# Shaping a minibinder for an HPt domain

The starting design is a helical minibinder of 68 residues, and it has no reliably predicted position on its target, an HPt domain-containing protein from Planctomycetaceae. Every structure and binding effect here is computed, and none is measured.

Target sequence: MISTQNLEPVRSEYADDEDFAELLEMFAEEIPDRRQRLEAAFADQNIEEVKTLAHQLKGAGGGYGYPDLTVVAARLESACKELDSAAMQTHYEALHAYLARITH

Starting design: MRALYNLLNSLAEKLHEVYMSDDFDNSKVLSVVDDFFDVTSEFPPEEQRIGYKFLRELLRFFKEMRAQ

Predicted structure:
Amino acid sequence: MISTQNLEPVRSEYADDEDFAELLEMFAEEIPDRRQRLEAAFADQNIEEVKTLAHQLKGAGGGYGYPDLTVVAARLESACKELDSAAMQTHYEALHAYLARITH
Amino acid sequence: MRALYNLLNSLAEKLHEVYMSDDFDNSKVLSVVDDFFDVTSEFPPEEQRIGYKFLRELLRFFKEMRAQ
């Protein structure tokens, strides 16, 4: 039972911007909590909370310089708006895995 | 246009209050920034980029002021 954990960390486009470094660190430190909240909301079938968390991460992706985070989060948010259960499952899994790649 | 101006003015006021506070905490900065990103995400991309540049300059300015 070997768990494949070769997930490459994702670095922000602003990682070398000293004026942003403190905020990026704080954002990365909060990611496990956000990931847990997303997981709990999805398990609880709380579509509105999943949509809200996805929306927040979509905005954060643009602001903190994680464009792929914005893409994956936007897909989950759209699936929630359309109430597309299969798409919600697919994009939840993608977003949940992606969040583990943001360093902490 | 006026919406972006008002948002940037509000951002500057909120950051000023946090950075000049006796109980300064980085989590308070993050809270202001998260709200700003949430509202800004609804703006056209060009205005988003302007907002992000303005945010970075404000953070630089207030960090320098607080360092005395």

Each step changes the parent, meaning the best design so far. Changed residues always belong to the binder.

## 1. Positions 26 and 33

Is the target predicted to be bound less tightly with leucine in place of Asn26 and alanine in place of Val33?

Result: No, far more tightly, and this variant becomes the parent. The binder now takes a defined position. On its second helix, Leu26 lies against the target's Glu22 and Met26, while Ala33 grazes the target's Leu23 and Tyr64. Added nonpolar contact and reduced bulk could both help, but their effects cannot be separated.

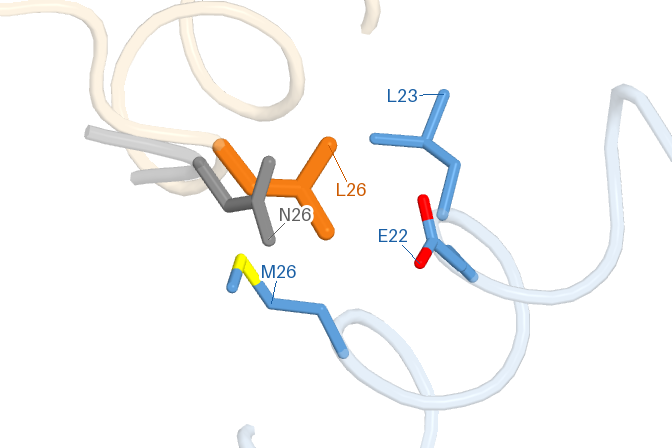
Leucine in place of Asn26 near the target's Glu22, Leu23 and Met26, with the old side chain gray, the new one orange and target residues blue. Dashes in these pictures mark polar contacts in a single prediction; a bond that most other predictions lack is treated as absent in the text.

## 2. Position 27

Does a variant with lysine in place of Ser27 bind less well than the parent in the model?

Result: No, about as well, and the parent stays. Either side chain rests on the target's Met26, and the added charge finds no steady partner.

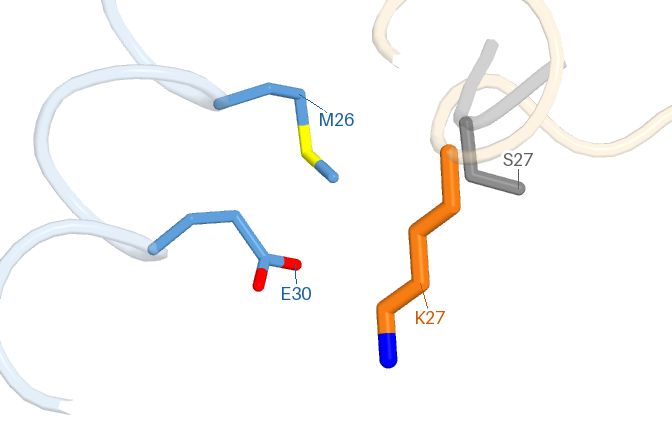
Lysine in place of Ser27, beside the target's Met26 and Glu30.

## 3. Position 34

With proline in place of Asp34, would the binder be expected to hold the target more firmly?

Result: No, less firmly, so Asp34 stays. Although close to the target's like-charged Glu30, the aspartate forms a salt bridge with the target's Arg34 and a hydrogen bond to its Tyr64. Proline makes no lasting contact, and the binder sits differently. It may also disturb the second helix.

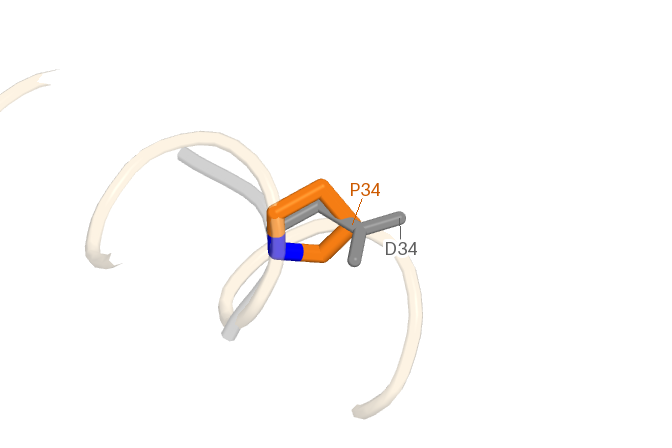
Proline in place of Asp34, with the parent overlaid on the variant.

## 4. Positions 26, 30, 41 and 56

Is predicted binding looser with lysine in place of Leu26, phenylalanine in place of Leu30, threonine in place of Ser41 and isoleucine in place of Arg56?

Result: Yes, far looser, and all four are dropped. The binder can no longer be placed reliably. In the parent, Leu26 rests on the target's Glu22 and Met26, and Leu30 nestles among its Leu23, Met26, Phe27, Glu30 and Tyr64. Ser41 only skims the surface, while Arg56, on the third helix, engages the target's Tyr14, Asp17 and Phe20. No single change can be blamed.

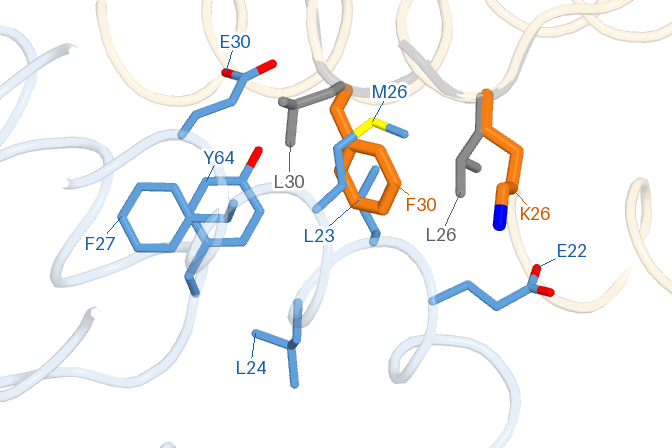
Phenylalanine in place of Leu30 and lysine in place of Leu26, overlaid on the parent's position near the target's Glu22, Leu23, Met26, Phe27 and Tyr64.

## 5. Position 64

Does the variant with lysine in place of Glu64 have weaker computed binding than the parent?

Result: No, stronger, and it becomes the parent. Neither side chain at this third-helix position steadily touches the target. Elsewhere, Arg60 gains a salt bridge to the target's Asp17, and Leu26 reaches its Leu23. The charge reversal may suit the acidic target loop nearby.

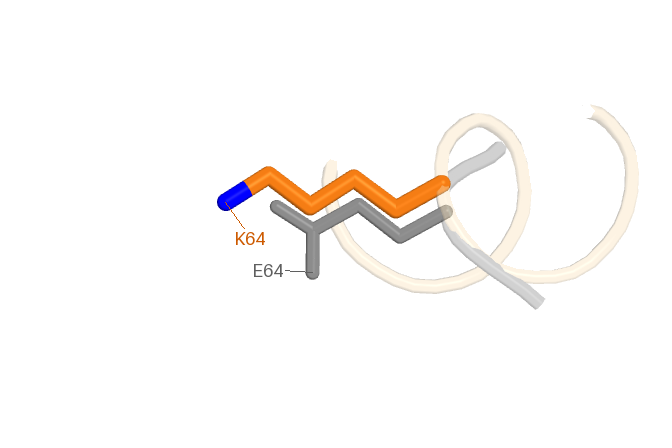
Lysine in place of Glu64, with no target residue close enough to draw.

## 6. Position 26

Would valine in place of Leu26 give a firmer predicted hold?

Result: No, a weaker one, so leucine stays. Valine still meets the target's Glu22 and Met26 but misses its Leu23, and Glu42 loses a salt bridge to the target's Lys58. Leucine's extra reach probably helps, as may its greater preference for helices.

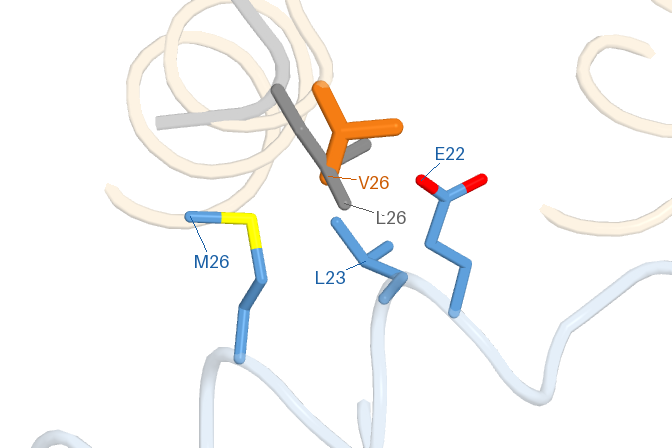
Valine in place of Leu26, near the target's Glu22, Leu23 and Met26.

## 7. Position 60

Is the target expected to be bound less tightly with glutamine in place of Arg60?

Result: Yes, far less tightly, and the change is discarded. Arginine forms salt bridges with Asp17 and Asp19 in the target's loop, whereas neutral glutamine only brushes Asp19. The binder's Ser27 and Val29 also lose contact, suggesting that this charge pairing steadies the wider interface.

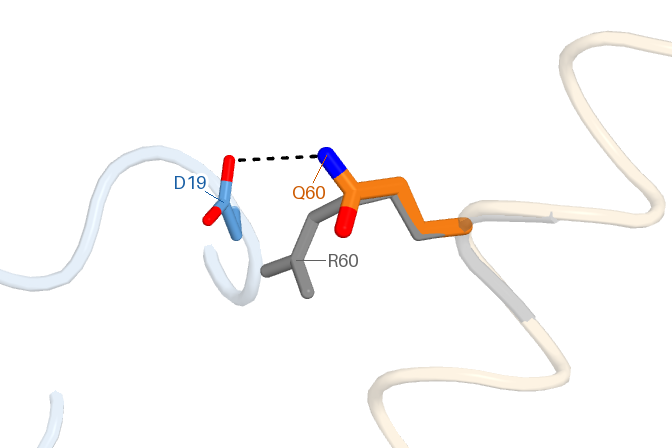
Glutamine in place of Arg60 beside the target's Asp19, with the parent overlaid on the variant.

## 8. Positions 34 and 38

Does a variant with leucine in place of Asp34 and tyrosine in place of Asp38 bind less well in the model?

Result: Yes, much less well, so both aspartates stay. No dependable binding position emerges. The changes remove Asp34's links to the target's Arg34 and Tyr64, and Asp38's hydrogen bonds to its His55. Bulkier, uncharged groups probably suit these partners poorly, though each change's share is unknown.

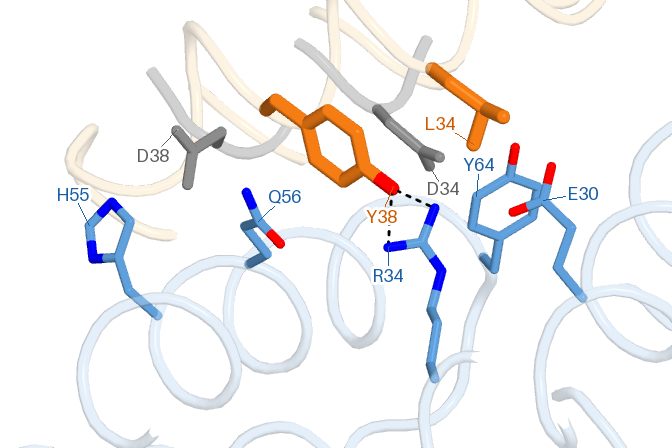
Leucine in place of Asp34 and tyrosine in place of Asp38, near the target's Glu30, Arg34, His55, Gln56 and Tyr64.

## 9. Position 34

With isoleucine in place of Asp34, would the modelled grip be firmer?

Result: No, far weaker, and the parent is unchanged. Like proline, isoleucine finds no stable contact, and the binder shifts. All three replacements tried here lack the carboxylate that pairs with the target's Arg34 and Tyr64, the likeliest common cause.

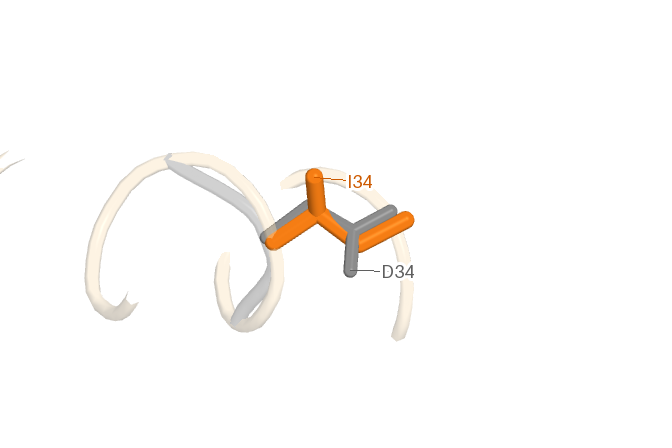
Isoleucine in place of Asp34, with the two binders superimposed.

## 10. Position 60

Is predicted binding looser with phenylalanine in place of Arg60?

Result: Yes, looser, so arginine stays. The ring lies against the target's Asp19 but cannot form either salt bridge, and Leu26 slips off the target's Leu23. The setback is smaller than with glutamine, perhaps because some packing survives. Both results point to a need for positive charge.

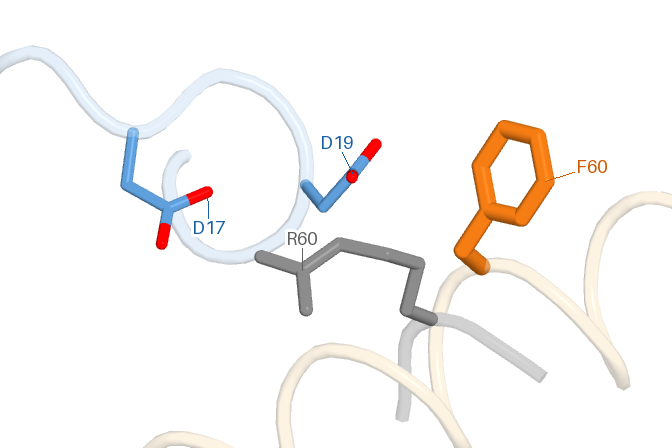
Phenylalanine in place of Arg60, near the target's Asp17 and Asp19.

## 11. Position 30

Is a variant with asparagine in place of Leu30 computed to bind less well than the parent?

Result: Yes, less well, and it is set aside. Asparagine keeps contact with the target's Leu23 and Met26 and hydrogen-bonds to its Tyr64, but gives up leucine's packing against Phe27, Glu30 and Tyr64. The new bond apparently cannot compensate on this largely hydrophobic patch.

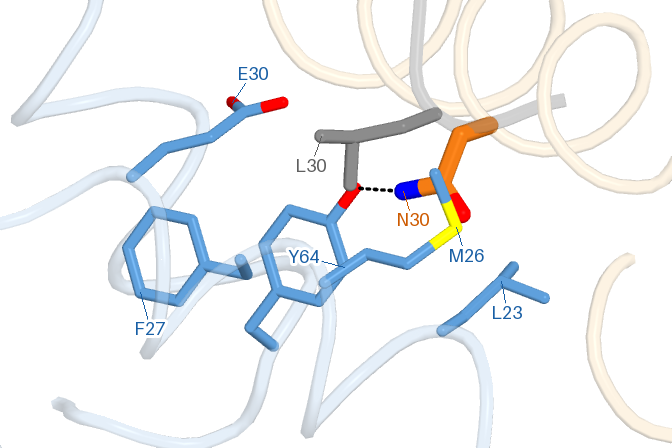
Asparagine in place of Leu30, among the target's Leu23, Met26, Phe27, Glu30 and Tyr64.

## 12. Position 42

Would aspartate in place of Glu42 be expected to hold the target more firmly?

Result: Yes, more firmly, and this becomes the parent. The shorter acid, late in the second helix, loses contact with the target's His55 but keeps the salt bridge to its Lys58. It is also no longer close to the target's Glu77, which may ease repulsion. Meanwhile, Asp38 settles against the target's Gln56.

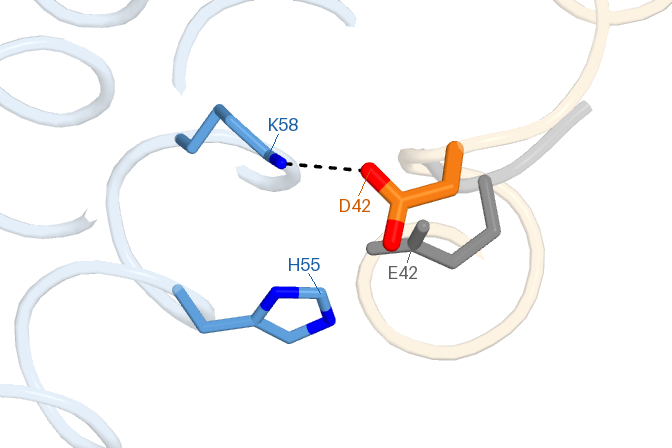
Aspartate in place of Glu42, near the target's His55 and Lys58.

## 13. Positions 8, 10, 25 and 40

Is the target bound less tightly in the model with threonine in place of Leu8, aspartate in place of Ser10, serine in place of Asp25 and leucine in place of Thr40?

Result: No, more tightly, and all four carry forward. These positions, in the first helix, a loop and the second helix, make no regular target contact before or after. Elsewhere, Leu55 meets the target's Phe20, Asp42 trades the target's Lys58 for a hydrogen bond to its His55, and Asp38 loses a backbone bond to that histidine. The contacts do not clearly explain the gain.

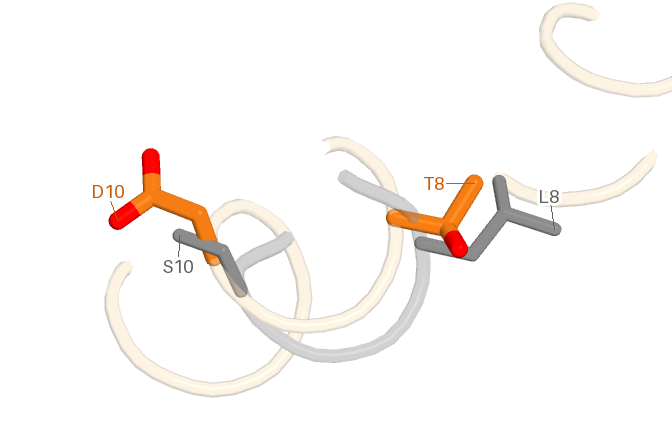
Threonine in place of Leu8 and aspartate in place of Ser10, with no target residue in range.

## 14. Positions 27 and 56

Does a variant with asparagine in place of Ser27 and valine in place of Arg56 have weaker predicted binding?

Result: Yes, far weaker, and neither change is kept. The binder's placement becomes uncertain. Ser27 only grazes the target, whereas Arg56 hydrogen-bonds to the target's Tyr14 and lies against both that ring and Phe20. Since position 27 tolerates lysine, losing the long arginine is the likelier cause, but it is never changed alone.

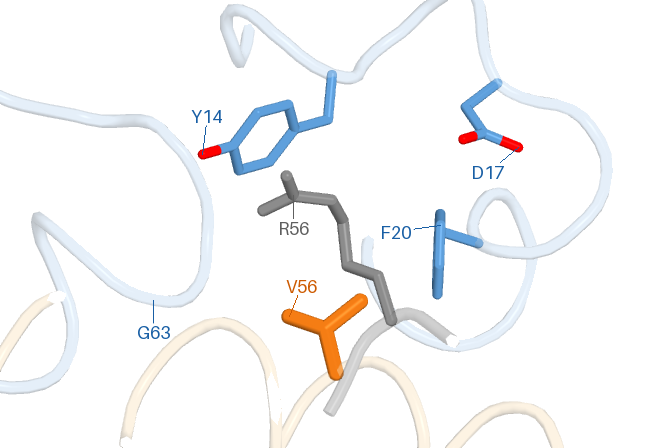
Valine in place of Arg56, near the target's Tyr14, Asp17, Phe20 and Gly63.

## 15. Positions 31 and 59

With lysine in place of Ser31 and valine in place of Leu59, would the computed hold be firmer?

Result: Yes, firmer, and both join the parent. Position 31 stays out of steady contact. On the third helix, Leu59 presses on the target's Phe20, while valine only brushes its Asp19 and Phe20. Lys63 now rests on the target's Asp19 and forms a salt bridge to its Glu22. The smaller valine may allow this approach, though Lys31 could also contribute.

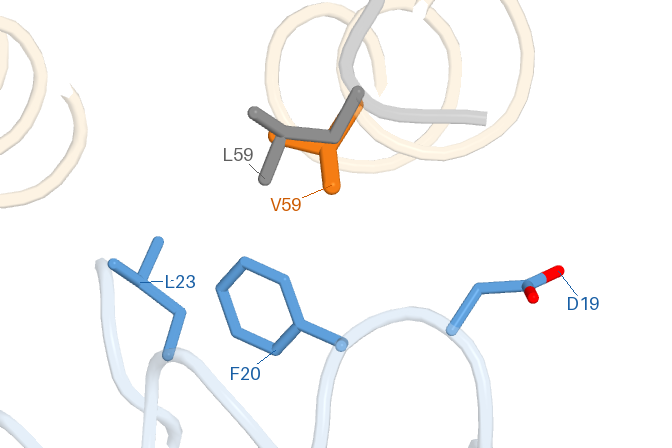
Valine in place of Leu59, near the target's Asp19, Phe20 and Leu23.

## 16. Positions 33 and 52

Is the target predicted to be bound less tightly with valine in place of Ala33 and threonine in place of Tyr52?

Result: Yes, far less tightly, so the parent stands. Valine presses on the target's Tyr64, which alanine only grazes. Tyr52, on the third helix, covers the target's Gly62 and Gly63, while threonine touches its Tyr14 and Gly63. Arg56 and Val59 gain contacts, but Asp38 loses the target's Gln56 and Asp42 its His55. Crowding at 33, loss of the ring at 52, or both may be responsible.

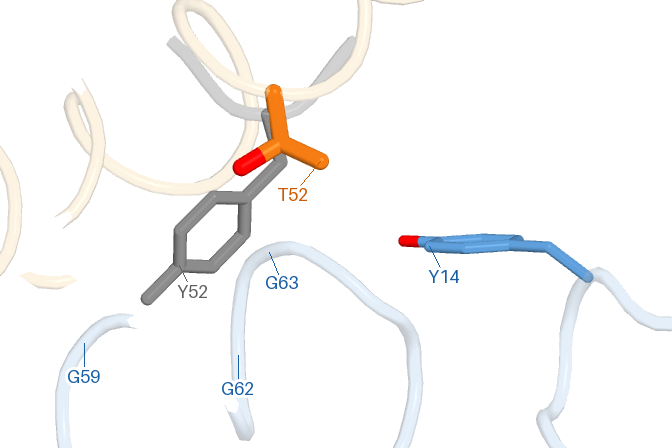
Threonine in place of Tyr52, near the target's Tyr14, Gly59, Gly62 and Gly63.

## What this target wants

The best design comes from step 15. It has a confidently modelled interface and is predicted to bind far better than the start.

Final design: MRALYNLTNDLAEKLHEVYMSDDFSLSKVLKVADDFFDVLSDFPPEEQRIGYKFLRELVRFFKKMRAQ

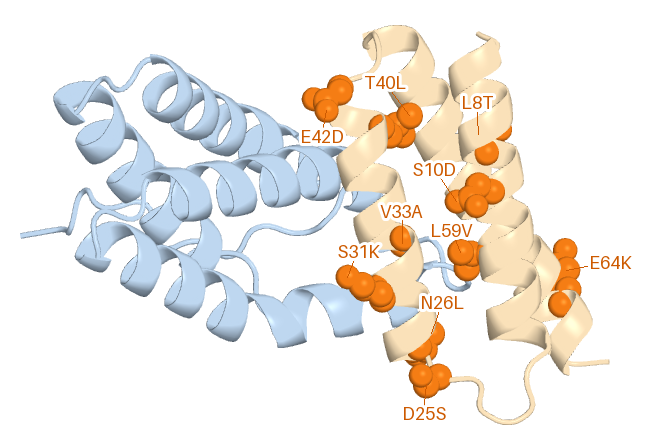
The final complex, with the target pale blue, the binder pale orange and side chains that differ from the start as orange spheres.

The predictions favor a nonpolar patch on the binder's second helix: leucines at 26 and 30, with Val29, meet the target's surface from Glu22 to Phe27. Phe37 and Tyr52 cover the target's glycine-rich stretch from Gly59 to Tyr64, and Leu55 meets its Phe20, though none of these three is tested alone.

Around this patch, the predictions favor matched polar groups: aspartate at 34 for the target's Arg34 and Tyr64, and Asp38, Ser41 and a short acid at 42 around its His55. The third helix is best with positive charge, with Arg60 and Lys63 facing the target's Asp17, Asp19 and Glu22, and Lys64 nearby. Arg56 against the target's Tyr14 and Phe20 also looks worth keeping.

The predictions disfavor nonpolar replacements at 34, neutral ones at 60, a shorter side chain at 26 and a polar one at 30. More tentatively, because the evidence comes from combined changes, they argue against shortening 52 or 56 and against enlarging 33.